# A nanobody against a Pseudomonas AsnC family protein

The surface this nanobody covers on a Pseudomonas AsnC family protein is built from short helices and the loops between them. Tyrosines, a tryptophan and several leucines give it a largely nonpolar character, while aromatic side chains and exposed backbone offer hydrogen bonds. Every structure and outcome here is a prediction, as none of these binders has been made or tested.

Target sequence: MPKYSKIEPYDWLLGQCYDRIVAYLAGTTTNAVQIRRANKGIPPFSDDKAISKPYDLLLGTMSDVALAKIFCVTAYEIGRRRRLLQVDIYEPRQGLKLEDFDHLLPTTSNAEIARRAGCSRQAVAQRRKRLNCAKPVLP

Starting nanobody: EVQLVESGGGLVQAGESLRLSCAASGSISRADLMGWYRQPPGKQREGVAAIFRAGITIYAESVKGRFAISKANAKNTVYLQMNSLRPEDTAVYYCKVDLRYGSYWGQGTQVTVSS

Predicted structure:
Amino acid sequence: MPKYSKIEPYDWLLGQCYDRIVAYLAGTTTNAVQIRRANKGIPPFSDDKAISKPYDLLLGTMSDVALAKIFCVTAYEIGRRRRLLQVDIYEPRQGLKLEDFDHLLPTTSNAEIARRAGCSRQAVAQRRKRLNCAKPVLP
Amino acid sequence: EVQLVESGGGLVQAGESLRLSCAASGSISRADLMGWYRQPPGKQREGVAAIFRAGITIYAESVKGRFAISKANAKNTVYLQMNSLRPEDTAVYYCKVDLRYGSYWGQGTQVTVSS
Repeated sequence: MPKYSKIEPYDWLLGQCYDRIVAYLAGTTTNAVQIRRANKGIPPFSDDKAISKPYDLLLGTMSDVALAKIFCVTAYEIGRRRRLLQVDIYEPRQGLKLEDFDHLLPTTSNAEIARRAGCSRQAVAQRRKRLNCAKPVLP
Repeated sequence: EVQLVESGGGLVQAGESLRLSCAASGSISRADLMGWYRQPPGKQREGVAAIFRAGITIYAESVKGRFAISKANAKNTVYLQMNSLRPEDTAVYYCKVDLRYGSYWGQGTQVTVSS
């Protein structure tokens, strides 16, 4: 059984924000975060503690449209909030290429690398095959 | 690649303050998360404070009200203001920056709080 989890550096955030926030930061699924939080006996984050918008922690980390889909709000509302908090618009390329993510291949799923690089899962799979790099064993 | 260098640690007496700095070799304006962690003697590393892209902060319960995290994007620097220090705050303090293409850690700076 592995001693480390991708979530481990963020364990101290469990219950202090939504599980999907921790999942995004750790590069894993919300379900994995929920299981780890529950196993540690930590109750889920409660909306009654929130005096800010639930998506505030992720503003600028992805497009306003993408974030809007996750939180079931309009992209207009996301954009308005993002500008109010003075967060720059998401720039998907930032001069990065898929090969800039090669160091993540041994430890990170195709889906997560695709999300970070702004490309398809198939492009990541082709890159992995070209480099002879095995997929990580179970997330 | 981003290199992070912590500074500002030292030996202080209980009740005193310290301000830690973490200088980054590259831009931190687009970091998803910046934070401070600490490793007390003989214990596992634990999270202390985090600041998100929008400036929202989260703190460990043990430091709430005493510590304040901030950032200066123009200086590529993250700060930790530590007030009302206690002997149990003694640890090596590390900064961490989460970027889209990787997470990066500093080398650590020692903070020692004597009674």

Residues are numbered sequentially along each chain, not by an antibody scheme. At the start, the binder's CDR1 meets target Tyr10, Tyr24 and Leu25, and its CDR2 extends from target Trp12 to Leu57 and Gly60. Its CDR3 reaches target Tyr10 on one side and Leu96, Phe101 and Arg116 on the other. Each candidate applies a few binder edits to the current lead, initially this starting design.

## F52K, I56V and R100W

This candidate combines F52K and I56V in CDR2 with R100W in CDR3, and it scores far below the current lead. No reliable binding mode emerges, so only the old contacts can be read. Binder Phe52 lies against target Leu25 and Leu57, binder Ile56 against target Asp56 and Leu57, and binder Arg100 hydrogen-bonds to target Tyr90 and nearby backbone. A charge among leucines could be costly, as could losing the arginine's bonds. The edits are dropped.

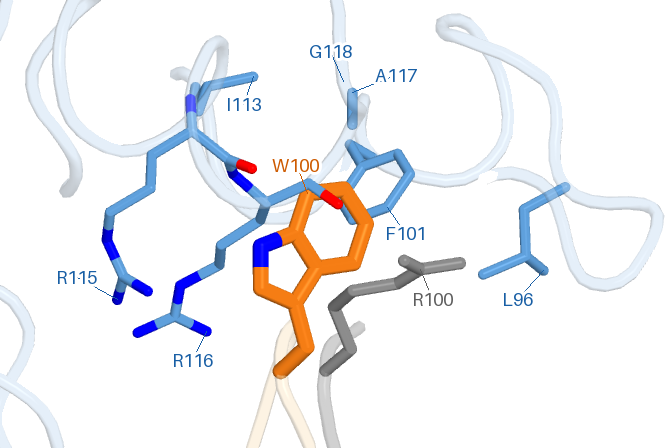
R100W overlaid on the earlier pose near target Leu96, Phe101 and Arg116, with the old side chain gray, the new one orange and target residues blue. In every panel, a dashed line is a polar contact in that particular model; some don't hold up in repeat predictions, and the text doesn't count them.

## A54V and I58K

Together, the CDR2 edits A54V and I58K outperform the current lead in silico. Binder Ala54 touches only target Leu85, whereas valine also reaches Leu57 and Val87. Binder Ile58 rests on target Leu13 and Gln16; lysine lies along Trp12 and Leu13 and hydrogen-bonds to the Gln16 backbone. Valine plausibly fills a nonpolar gap, while lysine offers both a hydrocarbon stem and a polar tip. Their shares of the gain cannot be separated, and both are carried forward.

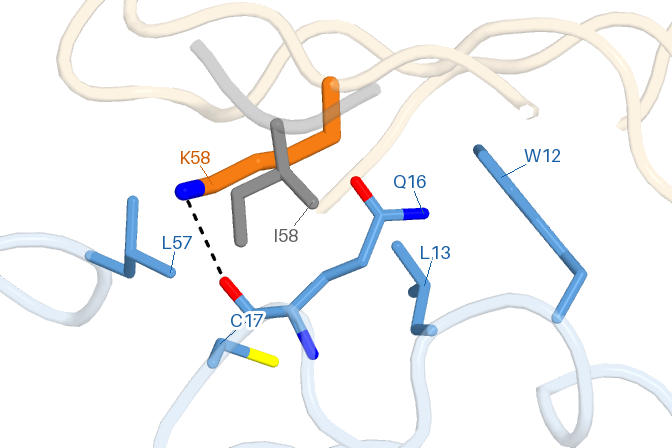
I58K beside target Trp12, Leu13 and Gln16.

## F52Y and Y59K

Pairing F52Y with Y59K in CDR2 is computed to be strongly unfavorable, and the candidate has no dependable docked structure. In the current lead, binder Phe52 sits among target Ile21, Leu25 and Leu57, where an added hydroxyl might find neither room nor a partner. Binder Tyr59 bonds to target Gln16 through its backbone, which lysine could in principle do too. Neither edit is kept.

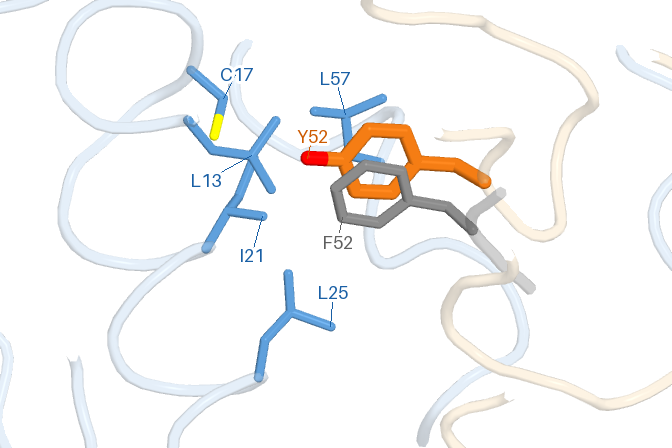
F52Y near target Ile21, Leu25 and Leu57.

## D32Q and K58F

With D32Q in CDR1 and K58F in CDR2, the candidate scores about level with the current lead. Binder Gln32 preserves the aspartate's hydrogen bond to target Tyr24 and its contact with Thr61, so that bond does not seem to need a charge. Binder Phe58 spreads over target Trp12, Leu13, Gln16, Cys17, Ile51 and Leu57, but the bonds from binder positions 58 and 59 to Gln16 disappear. Broader packing may simply offset the lost bonds. The current lead stays.

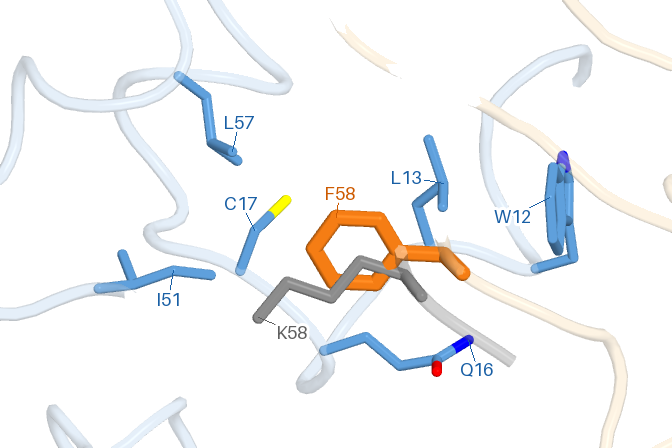
K58F among target Trp12, Leu13, Gln16, Ile51 and Leu57.

## R30H, A50K and R53N

R30H in CDR1, joined by A50K and R53N in CDR2, underperforms badly in silico and cannot be placed on the target with confidence. Beforehand, binder Arg30 touches target Gln94, binder Ala50 lies against target Trp12, and binder Arg53 bonds to the target Gly60 backbone. Lysine may crowd the tryptophan, and the shorter replacements for arginine may fall short of their partners. All three are discarded.

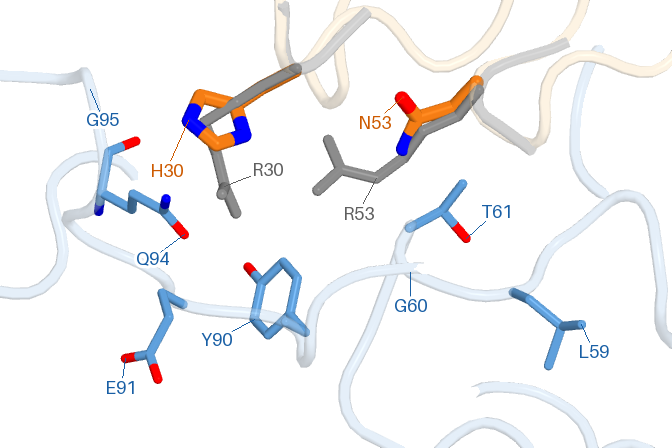
R53N and R30H overlaid on the earlier pose, near target Gly60, Thr61 and Gln94.

## F52Y and Y101M

A candidate carrying F52Y in CDR2 and Y101M in CDR3 scores far below the current lead. Binder Tyr52 keeps target Leu57 but loses the phenylalanine's contacts with Ile21 and Leu25. Binder Met101 retains the tyrosine's contacts with target Leu96 and Phe101 and adds a backbone bond to His103. Position 52 is thus the likelier cause, although binder Lys58 and Tyr59 also lose contacts. The pair is set aside.

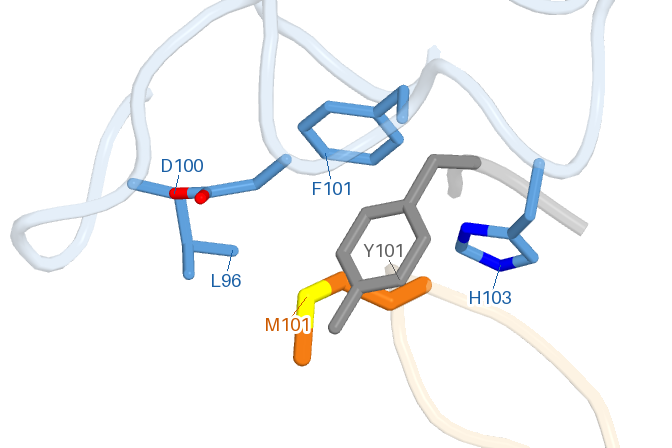
Y101M beside target Leu96, Phe101 and His103.

## D32S and D98W

The combination of D32S in CDR1 and D98W in CDR3 is computed to be unfavorable. Binder Ser32 still touches target Thr61 but loses the bond to Tyr24, perhaps for lack of reach. Binder Trp98 keeps the aspartate's bond to target Tyr10 and adds contact with Leu25. However, the nanobody settles in a different position, and binder Leu33 and Tyr37 lose packing with target Tyr10 and Trp12, respectively. The bulky ring may be displacing its neighbors. Neither edit is retained.

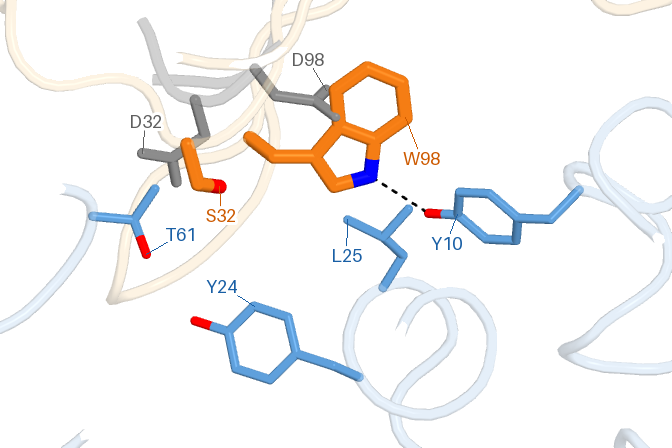
D32S and D98W with target Tyr10, Tyr24, Leu25 and Thr61.

## L33Y and I56S

L33Y in CDR1 and I56S in CDR2 leave the computed standing essentially unchanged. Binder Tyr33 keeps the leucine's contacts with target Tyr10 and Leu25, adds Leu13 and hydrogen-bonds to Trp12. Binder Ser56 only grazes target Leu57, which isoleucine packs against, and binder Tyr59 loses its bond to target Gln16. Gains and losses may cancel, or both sites may be tolerant. The current lead is unchanged.

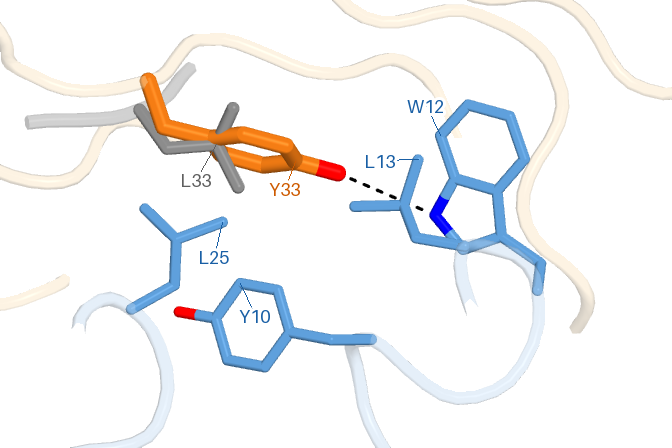
L33Y among target Tyr10, Trp12, Leu13 and Leu25.

## A50W, V54Y and K58I

The CDR2 edits A50W, V54Y and K58I fall far below the current lead in silico, with no trustworthy pose. Large rings replace binder Ala50, against target Trp12, and binder Val54, among target Leu57, Leu85 and Val87. Isoleucine at binder position 58 cannot make lysine's bond to the target Gln16 backbone, but the starting design docks with it, so crowding by the rings is the more plausible explanation. None is carried forward.

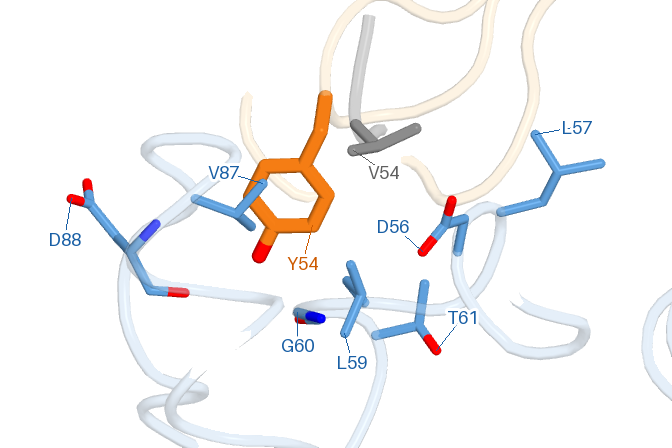
V54Y overlaid on the earlier pose, near target Leu57, Leu59 and Val87.

## R53F and Y101S

R53F in CDR2 with Y101S in CDR3 scores above the current lead. Binder Phe53 gives up the arginine's bond to the target Gly60 backbone and lies across Leu59, Gly60, Thr61 and Val87. Glycine, lacking a side chain, leaves a flat surface that can suit a ring. Meanwhile, binder Arg30 takes over the Gly60 bond and gains contact with target Tyr90.

Binder Ser101 loses target Leu96 but keeps Phe101 and forms a backbone bond to His103. Either edit could drive the gain, which comes despite binder Phe52 losing contact with target Leu25. Both join the current lead.

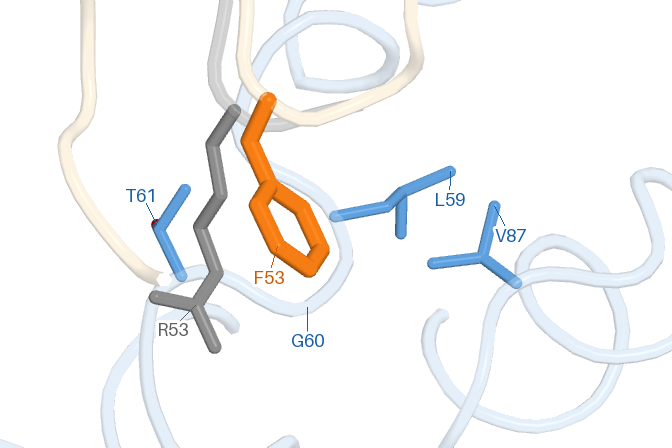
R53F beside target Leu59, Gly60, Thr61 and Val87.

## R30Q, F53M and D98S

R30Q, F53M and D98S, one in each CDR, are computed to be highly unfavorable. Binder Gln30 keeps target Tyr90 but loses the arginine's bonds to the Gly60 and Ile89 backbone. Binder Met53 covers target Gly60 and Thr61 without reaching Leu59 or Val87. Binder Ser98 hardly meets target Tyr10, to which aspartate is hydrogen-bonded. With every site giving something up, no single edit can be blamed, and all are dropped.

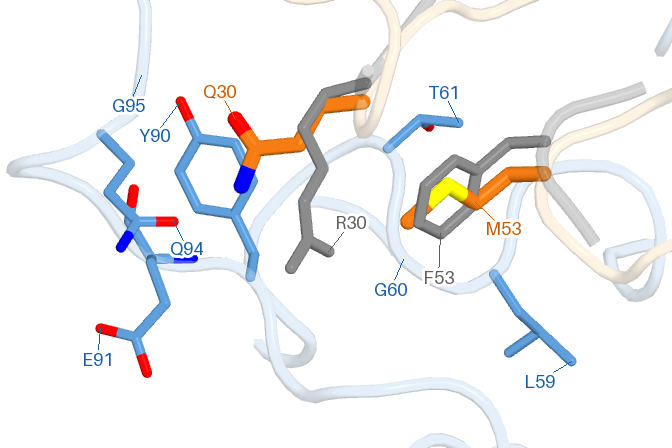
R30Q and F53M near target Gly60, Thr61 and Tyr90.

## F52I, R100M and S101N

Combining F52I in CDR2 with R100M and S101N in CDR3 underperforms by a wide margin in silico. Binder Ile52 trades target Leu57 for Leu13 and Leu25. Binder Met100 loses the arginine's bond to target Tyr90, though its backbone bonds to Gln94 and Arg116. Binder Asn101 adds contact with target Leu96 and a bond to the Asp100 backbone.

CDR1 also rearranges, as binder Arg30 and Asp32 lose their bonds to target Gly60 and Tyr24 and turn to Gln94. The new contacts apparently do not replace the old ones, and the current lead stands.

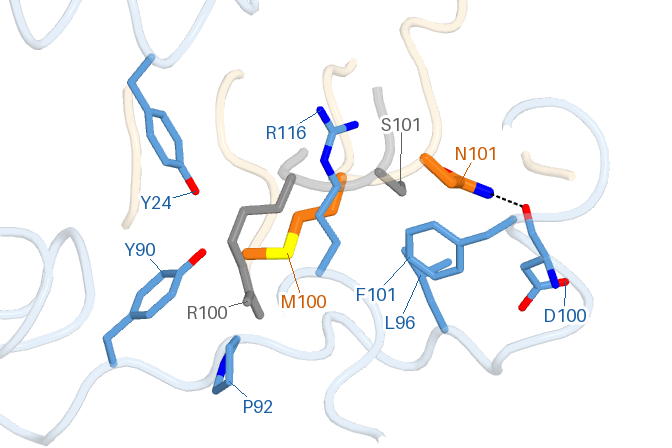
R100M and S101N near target Tyr90, Leu96, Asp100, Phe101 and Arg116.

## F52Y and S103L

With F52Y in CDR2 and S103L in CDR3, the candidate scores far below the current lead and yields no credible complex. Beforehand, binder Phe52 rests on target Leu57, while binder Ser103 only brushes target Tyr10. Tyrosine at position 52 has now fared poorly with three different partner edits, which implicates its hydroxyl without isolating it. Both edits are left behind.

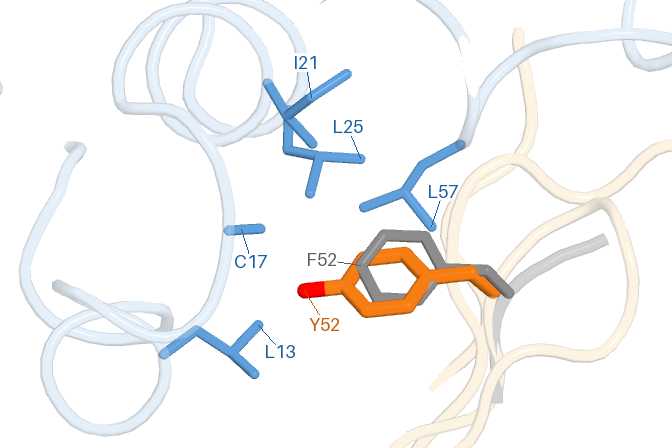
F52Y overlaid on the earlier pose, near target Ile21, Leu25 and Leu57.

## D32E, L99H and R100K

D32E in CDR1, with L99H and R100K in CDR3, outperforms the current lead in silico. Binder Glu32 keeps the bond to target Tyr24 and the contact with Leu58, and now rests against Thr61 instead of bonding to it. Binder His99 touches target Leu96, as leucine does. Binder Lys100 exchanges the arginine's bonds to target Tyr90 and Arg116 for one to the Thr61 backbone, and also meets Leu96. Lysine may fit this space more comfortably, but the contacts do not clearly explain the gain. All three are carried forward.

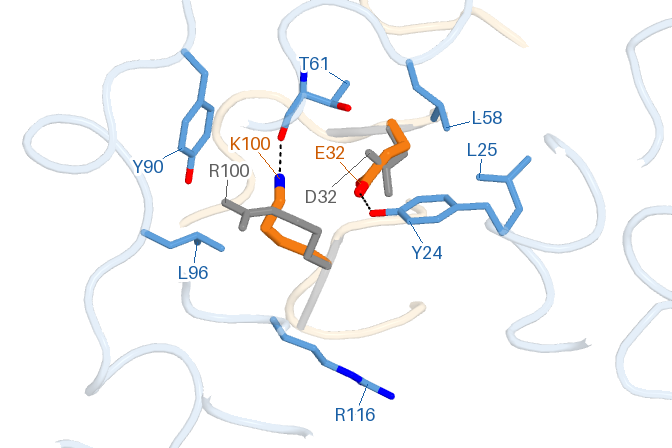
R100K and D32E with target Tyr24, Leu58, Thr61, Tyr90 and Leu96.

## K58P and S101Y

K58P in CDR2 with S101Y in CDR3 is computed to be unfavorable. Binder Pro58 keeps contact with target Trp12, Leu13 and Gln16 but cannot donate lysine's hydrogen bond, although binder Tyr59 regains its own bond to Gln16. Binder Tyr101 still touches target Phe101 but lacks the serine's backbone bond to His103. The lost bonds, or proline's constraint on the backbone, may account for the decline. Neither edit is adopted.

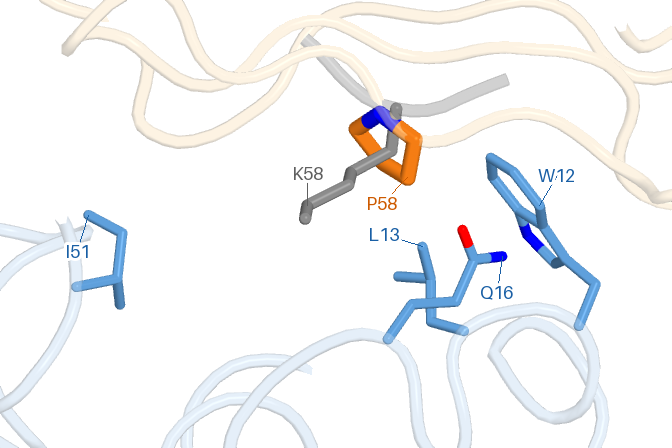
K58P beside target Trp12, Leu13 and Gln16.

## The resulting design

The best design overall carries D32E, R53F, A54V, I58K, L99H, R100K and Y101S. It scores far above the starting nanobody, and its interface is predicted with confidence.

Final nanobody: EVQLVESGGGLVQAGESLRLSCAASGSISRAELMGWYRQPPGKQREGVAAIFFVGITKYAESVKGRFAISKANAKNTVYLQMNSLRPEDTAVYYCKVDHKSGSYWGQGTQVTVSS

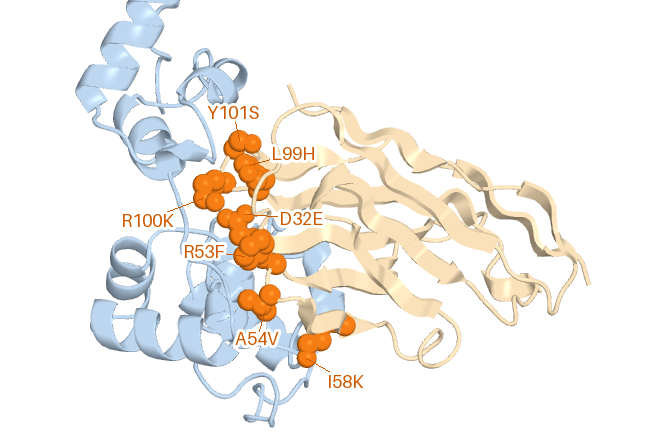
The whole final complex, with the target pale blue, the binder pale orange and side chains that differ from the start as orange spheres.

## What this target asks of a binder

Because the edits come in groups, each preference is an inference. In CDR2, the predictions favor nonpolar side chains of the right size: binder Phe52 against target Ile21 and Leu57, Phe53 over Gly60 and Thr61, and Val54 among Leu57, Leu59 and Val87. Target Trp12 is met by the small binder Ala50 and by framework Tyr37, which is never varied. At binder position 58, lysine supplies both packing and a bond to the target Gln16 backbone, with phenylalanine a possible alternative.

Around this core, the predictions favor well-placed hydrogen bonds. Binder Arg30 and Lys100 donate to the target's loop backbone, near Gly60 and Thr61. Binder position 32 suits a polar side chain that reaches target Tyr24, as glutamate, aspartate and glutamine do. Binder Lys96 and Asp98 hold target Tyr10, and the backbone of binder Ser101 bonds to target His103.

The predictions argue against replacing binder Phe52, even with tyrosine, and against bulky side chains at binder positions 50 and 54. Candidates that replace binder Arg30 or Asp98, or lose the bond to target Tyr24, also score lower. Added contact alone is a poor guide here, since it often comes at the expense of existing bonds or a neighbor's packing.